# Side-chain substitutions in a nanobody against a DUF3077 domain-containing protein

Target, a DUF3077 domain-containing protein: MFEKRSQPPSTFEVAATMAAIESLHGTLSMARALVVTGRAIDLAGLDREAARLCAAVACLPGDSGRALLDPLQTLTREVDLLTGCMPRP

Starting nanobody (both chains numbered sequentially): QVQLQESGGGLVQPGGSLRLSCAASGSISRFLSMGWYRQAPGKQRELVAAIIRGGGTDYADSVKGRFTISRDNAKNTVYLQMNSLKPEDTAVYYCTAPDSDDNEIYWGQGTQVTVSS

The predicted pose of the binder on its target:
Amino acid sequence: MFEKRSQPPSTFEVAATMAAIESLHGTLSMARALVVTGRAIDLAGLDREAARLCAAVACLPGDSGRALLDPLQTLTREVDLLTGCMPRP
Amino acid sequence: QVQLQESGGGLVQPGGSLRLSCAASGSISRFLSMGWYRQAPGKQRELVAAIIRGGGTDYADSVKGRFTISRDNAKNTVYLQMNSLKPEDTAVYYCTAPDSDDNEIYWGQGTQVTVSS
Repeated sequence: MFEKRSQPPSTFEVAATMAAIESLHGTLSMARALVVTGRAIDLAGLDREAARLCAAVACLPGDSGRALLDPLQTLTREVDLLTGCMPRP
Repeated sequence: QVQLQESGGGLVQPGGSLRLSCAASGSISRFLSMGWYRQAPGKQRELVAAIIRGGGTDYADSVKGRFTISRDNAKNTVYLQMNSLKPEDTAVYYCTAPDSDDNEIYWGQGTQVTVSS
């Protein structure tokens, strides 16, 4: 047959990926608070790490990455908000 | 349902270039990210490049400086420009898009890239 159905998703991989998403989200939220107060920040690396985490979720075994799609959406919305703190009318 | 279709694979000499395309059946602006993965025979699937909605990118160390991911929202297409190709780049290349709206991780069927030594 096509796959091993008796092999559950690794809870360590999922939990580690979730923790990384939450950690980056916290960092992005803090960075956005600084930008809102008028502080200059360097976004280099933060958006790359967000891209890495999106890719990591897609690589999780089976369909275990689906559980992380909502956290990823929250993360990428924070990236969008941070990038969009640039000029607003 | 979204469908992803890869194209642009083929046979190329070492040092050559290829451009892979991944066309989506719907708007790609809604996806959290799009990415390219590859799998060689007997090896695990590995990340090649990813791009998030806001434009941030990530690359595998083995392709940095040689490959460039980009997207064109108007054409609903993500590209992988592959330069300075090496025999170790030989693999099936897959396009993927995680989508929280559908709670689905979409994958294409794959396109073969072969770099002959």

All structures and effects came from comparing computer predictions, and none was measured.

## CDR2 and the target's charged residues

Trial 1 changed the binder's T to Q at position 57 and D to E at 58. T57 grazed target R48 and A51, while D58 lay against target R48, A51 and R52, forming a salt bridge with R48. With these substitutions, the binder was expected to bind about as tightly as the baseline (the best design so far, here the starting one). The contacts persisted, plausibly because glutamate kept the charge. The baseline stayed, as it did unless a variant outranked it.

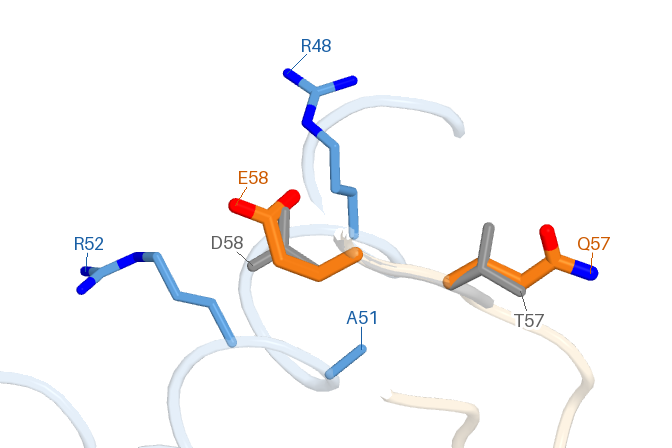
D to E at 58 and T to Q at 57 near target R48, A51 and R52, with old side chains gray, new ones orange and target residues blue. In every panel, a dashed line is a polar contact in that particular model; the text counts only contacts that most of the models share.

Trial 2 changed R to Y at position 53 and E to I at 104. R53 hydrogen-bonded to target T76 and paired with target D80; E104, in CDR3, paired with target R66. The substitutions were expected to weaken the complex greatly. No reliable pose emerged, perhaps because two salt bridges had been removed at once.

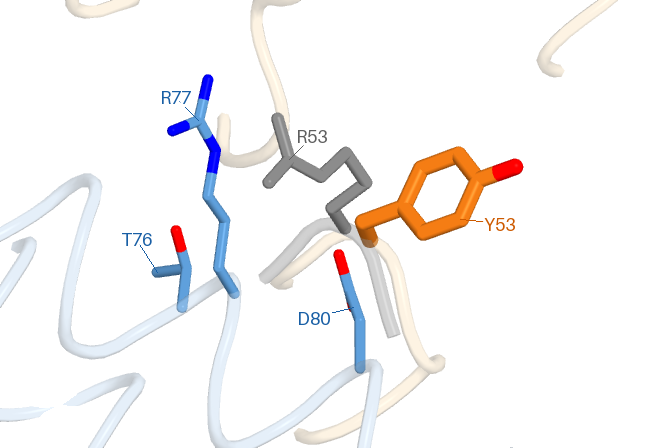
R to Y at 53, overlaid on the baseline pose, with target T76, R77 and D80.

## CDR3 and the surface around target L69

Trial 3 changed E to W at position 104, the partner of target R66, and I to L at 105, which rested on target A58, G65 and L69. If both were introduced, the prediction went, binding would weaken sharply. The model could not place this variant with confidence. Leucine was a mild change, making the lost charge the likelier cause.

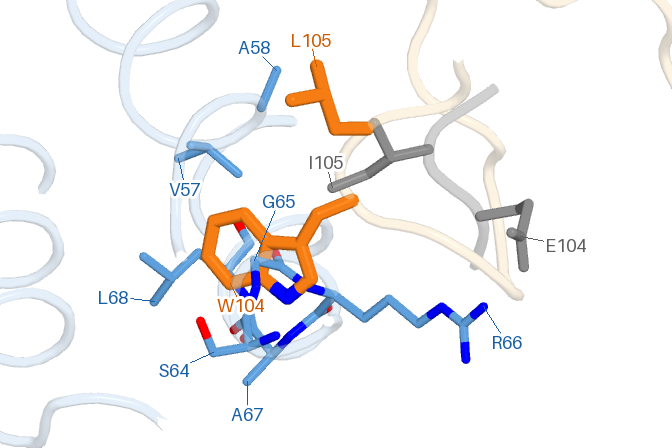
E to W at 104 and I to L at 105, overlaid on the baseline pose, near target A58, G65 and R66.

Trial 4 changed L to S at position 32, in CDR1, and N to E at 103. L32 packed against target L72 and Q73, whereas N103 only brushed target R66 and L69. With this pair, predicted binding fell steeply. The pose was uncertain, but small, polar serine may have left a hydrophobic patch uncovered.

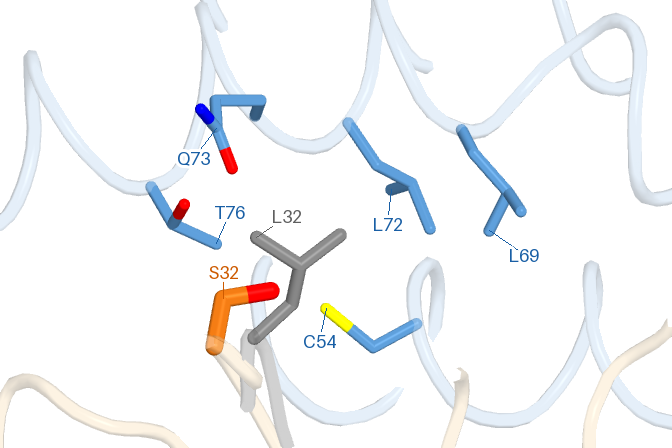
L to S at 32, overlaid on the baseline pose, near target L69, L72 and Q73.

Trial 5 changed S to V at position 100 and N to D at the peripheral position 103. S100 touched target L69 and hydrogen-bonded to target Q73. Against the baseline, the pair likely lost on predicted binding. D103 stayed marginal, and binder L32 gained contact with target T76. V100 retained the packing but had no hydroxyl for the hydrogen bond, a possible reason for the decline.

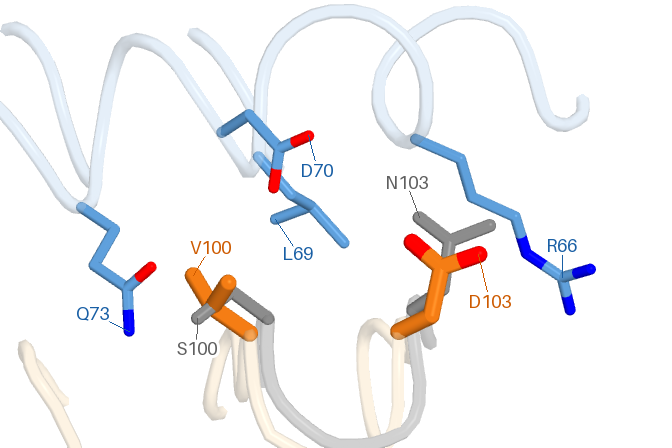
S to V at 100 and N to D at 103, with target R66, L69, D70 and Q73.

Trial 6 changed G to I at position 54, in CDR2 and just within reach of target D80, and S to R at 100, beside target L69 and Q73. For this variant, we expected binding far weaker than the baseline's. It had no dependable pose; either larger side chain could have been hard to accommodate.

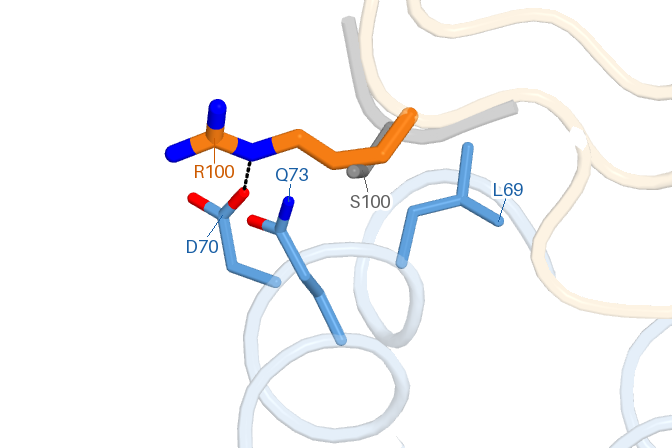
S to R at 100, with target L69, D70 and Q73.

Trial 7 changed E to W at position 104, opposite target R66, and I to D at 105, over target A58, G65 and L69. With these substitutions, the binder was expected to bind much less tightly. Its placement was unresolved. Besides losing a salt bridge, it presumably presented a charge to a nonpolar surface, where shedding water is costly.

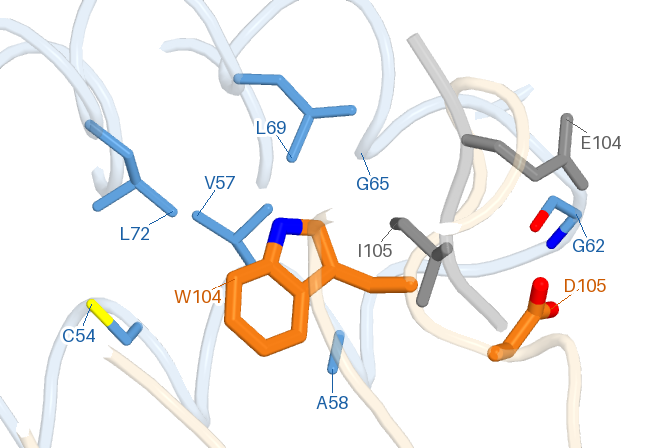
I to D at 105 and E to W at 104, overlaid on the baseline pose, near target A58, G65 and L69.

## The helical face from target D47 to A58

Trial 8 changed A to L at position 50 and I to M at 52. Binder A50 skimmed target A51 and A55, while I52 packed against target D47, A50, A51 and C54. The pair was expected to destabilize the complex severely. No convincing pose was found. Target alanines let a partner approach closely, so longer side chains may have held the surfaces apart.

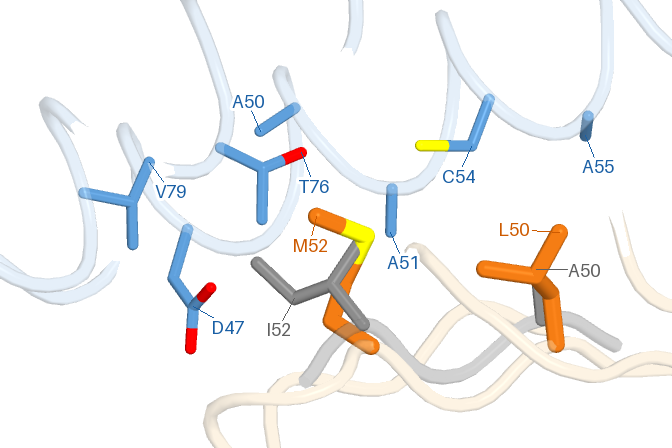
I to M at 52 and A to L at 50, near target D47, A50, A51, C54 and A55.

Trial 9 changed T to I at position 57, on the fringe of target R48 and A51, and I to Y at 105, against target A58, G65 and L69. Introducing both was predicted to weaken binding considerably. I57 remained peripheral, Y105 traded target G65 for V57, and binder D58 lost its packing against target R48. The bulky ring may have shifted the binder.

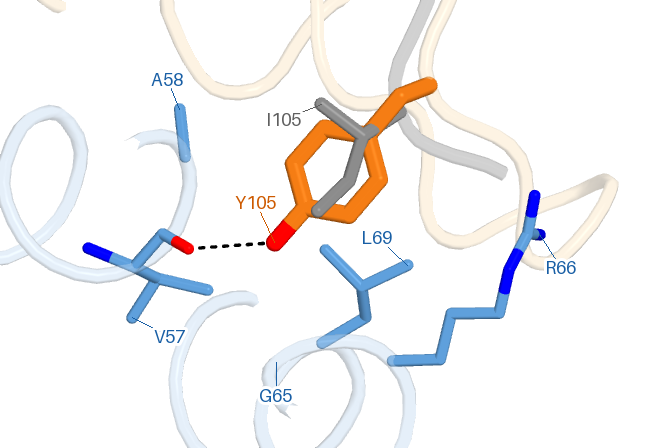
I to Y at 105, with target V57, A58, G65, R66 and L69.

Trial 10 changed L to I at position 32, against target L72 and Q73, and D to Y at 58, the salt-bridge partner of target R48. With this pair, predicted binding improved, and the variant became the baseline. I32 kept the same neighbors, and Y58 packed against target R48, A51 and R52 without the salt bridge. Binder P98 and I105 reached target V57, and S100 hydrogen-bonded to target D70. Aromatic rings can lie favorably against arginines, though the altered branching at 32 may equally have improved the fit.

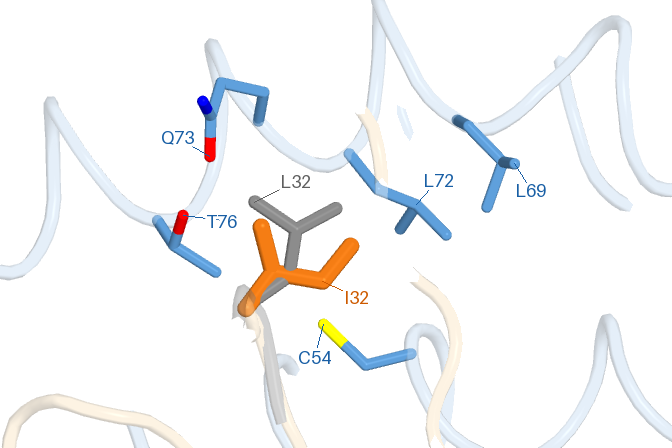
L to I at 32, with target C54, L69, L72, Q73 and T76.

Trial 11 changed Y to F at position 58, against target R48, A51 and R52, and D to G at 99, which scarcely met target L69. Against the baseline, the pair likely lost heavily on predicted binding. Both positions kept their contacts, but binder P98 left target V57, and S100 lost its contacts with target L69 and D70. Glycine may have loosened CDR3, although the missing tyrosine hydroxyl could also have mattered.

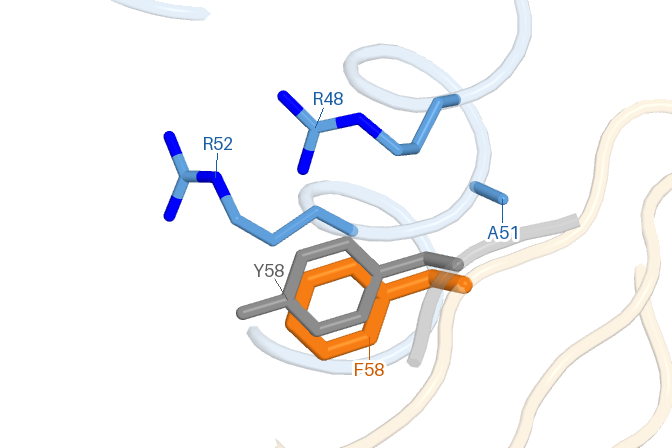
Y to F at 58, with target R48, A51 and R52.

## The CDR2 tip and the surface around target C54

Trial 12 changed G to N at position 54 and T to Q at 57, which had only glancing contacts, with target D80 and with target R48 and A51, respectively. For this variant, we expected stronger binding than the baseline's, and it became the new baseline. N54 packed against target V79 and T83 and hydrogen-bonded to T83, while Q57 stayed marginal. Binder I32 added target C54 and L69, and R53 regained a hydrogen bond to target T76. The amide at 54 plausibly extended the interface, though it was never tried alone.

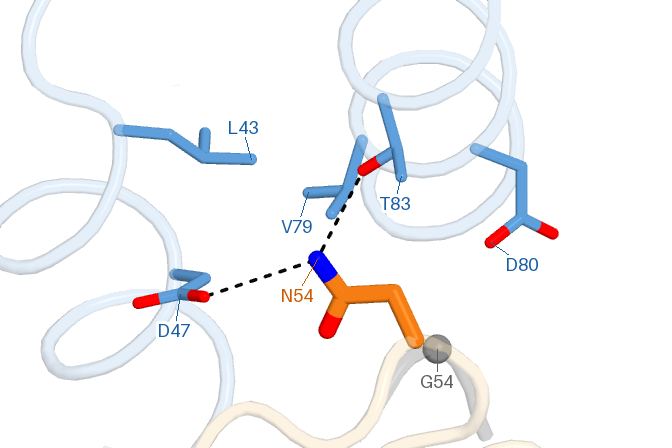
G to N at 54, near target V79, D80 and T83.

Trial 13 changed S to G at position 33, against target C54, and I to Y at 52, against target D47, A51 and C54. With these substitutions, the binder was expected to bind far less tightly. G33 nearly lost contact, while Y52 swung toward target T76 and D80, hydrogen-bonding to both. Despite some gains elsewhere, binder I32 lost target L69 and Q73, and N54 lost target V79. The new bonds apparently did not repay the disturbed packing.

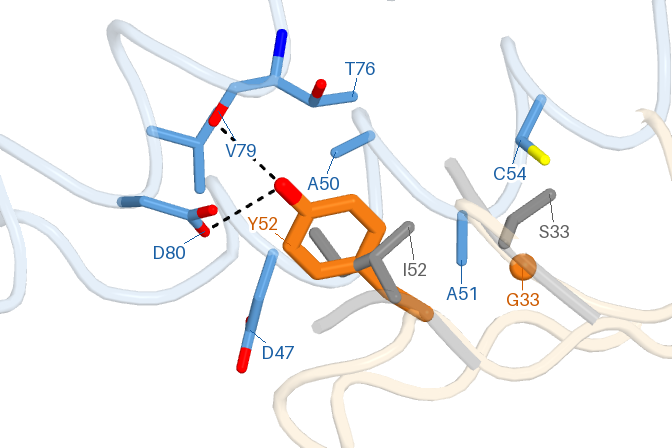
I to Y at 52 and S to G at 33, near target A51, C54, T76, V79 and D80.

Trial 14 changed N to W at position 54 and S to V at 100, residues that hydrogen-bonded to target T83 and D70, respectively. The pair was expected to weaken the complex markedly. Both new side chains packed against the target, but neither kept its hydrogen bond, and binder I32 lost target L69, L72 and Q73. Hydrophobic bulk seemed a poor replacement for these polar contacts.

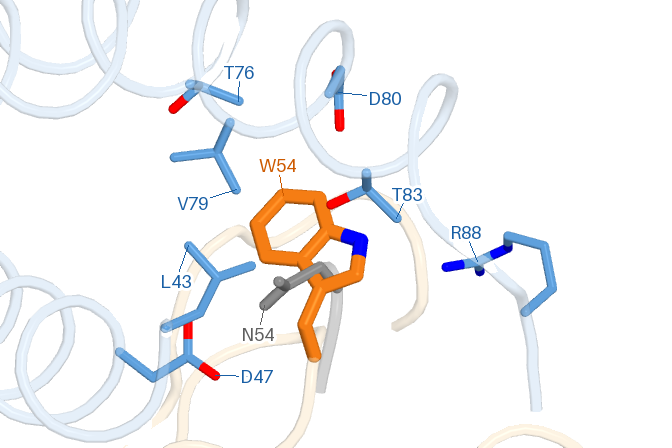
N to W at 54, near target V79, D80 and T83.

Trial 15 changed S to L at position 33, beside target C54, and Y to M at 58, along target R48, A51 and R52. If both were introduced, binding was predicted to drop sharply. The model settled on no trustworthy pose. Leucine may have crowded target C54, and methionine lacked the ring's flat surface.

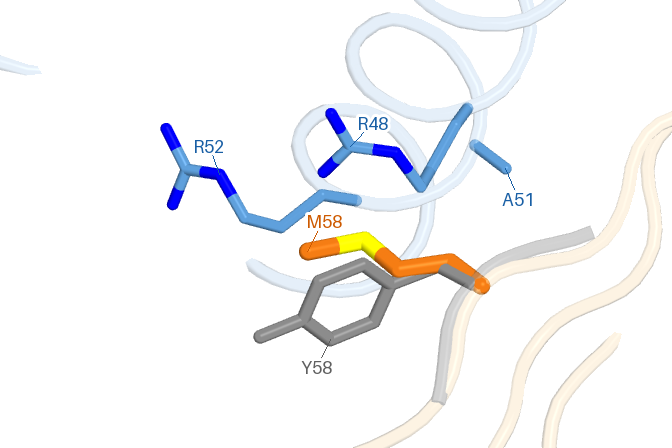
Y to M at 58, overlaid on the baseline pose, with target R48, A51 and R52.

Trial 16 changed S to I at position 33, facing target C54, and D to F at 101, which grazed target Q73. With this pair, predicted binding weakened greatly. The pose was again uncertain. A second enlargement at 33 faring badly suggested limited room, though neither was tested alone.

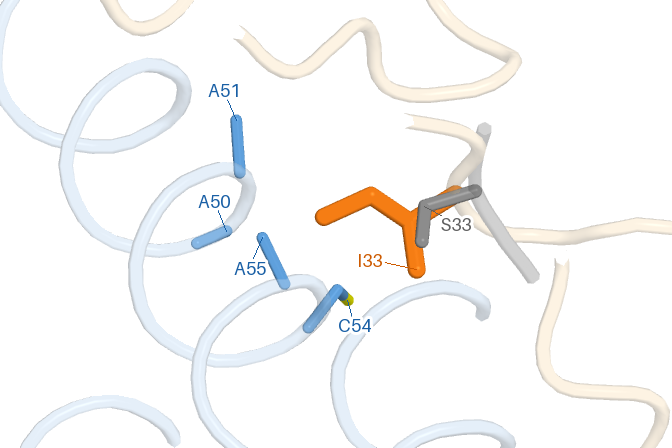
S to I at 33, overlaid on the baseline pose, with target A50, A51, C54 and A55.

Trial 17 changed Q to A at position 57, at the edge of target R48 and A51, and P to L at 98, which touched target V57. Against the baseline, the pair likely won on predicted binding, and it was carried forward. Binder A57 stayed peripheral, while L98 spanned target C54, V57 and L69. Binder I32 and I52 gave up target C54, and S100 gave up target L69. Leucine may have filled this hydrophobic patch better than those residues had together.

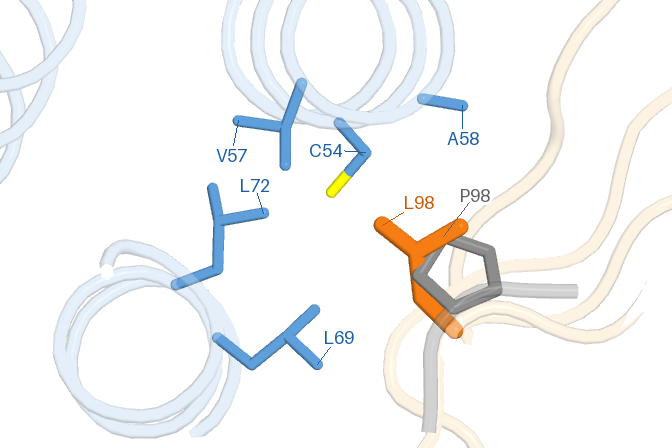
P to L at 98, with target C54, V57, A58, L69 and L72.

Trial 18 changed G to R at position 56, barely reaching target D47 and A51, and A to Y at 57, barely reaching target R48 and A51. For this variant, we expected much weaker binding than the baseline's. R56 formed a salt bridge with target D47, and Y57 stayed marginal. Binder I52 exchanged target D47 and A50 for C54, and R53 lost a hydrogen bond to target Q73, while S100 gained one. These mixed changes did not clearly explain the large drop.

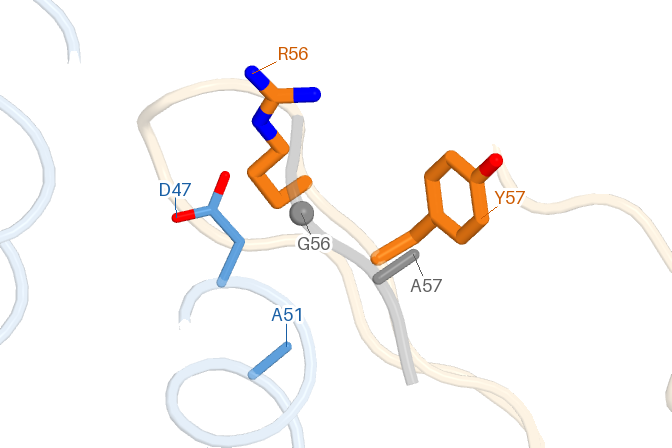
G to R at 56 and A to Y at 57, with target D47 and A51.

## The whole interface

The best design came from trial 17 and had a confidently modelled interface, with predicted binding far better than the starting design's. It carried L to I at 32, G to N at 54, T to A at 57, D to Y at 58 and P to L at 98.

Final sequence: QVQLQESGGGLVQPGGSLRLSCAASGSISRFISMGWYRQAPGKQRELVAAIIRNGGAYYADSVKGRFTISRDNAKNTVYLQMNSLKPEDTAVYYCTALDSDDNEIYWGQGTQVTVSS

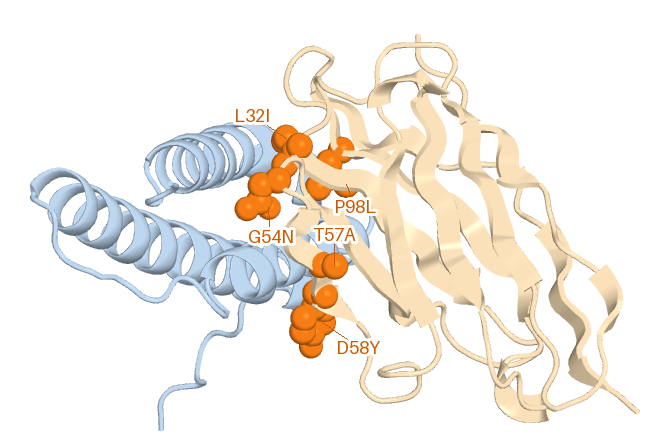
The final complex, with the target pale blue, the binder pale orange and side chains that differ from the start as orange spheres.

Because substitutions came in pairs, preferences at single positions remained inferences. The predictions favored a core of medium-sized aliphatic side chains: binder I32 on target L69, L72, Q73 and T76, I52 on target A50, A51 and V79, L98 on target C54, V57 and L69, and I105 on target G65 and L69. Small S33 suited target C54, and Y58 suited the patch at target R48 and R52. Framework residues Y37, L47 and W107, never varied, covered target A55, A58 and C59.

Around this core, the predictions favored matched polar partners: binder R53 with target D80, E104 with target R66, N54 with target T83, and S100 with target D70. They disfavored variants that removed these partners, enlarged binder positions 33, 50 or 52, or put a charge or ring at 105. An extra hydrogen bond or salt bridge did not ensure a predicted gain when the surrounding packing shifted.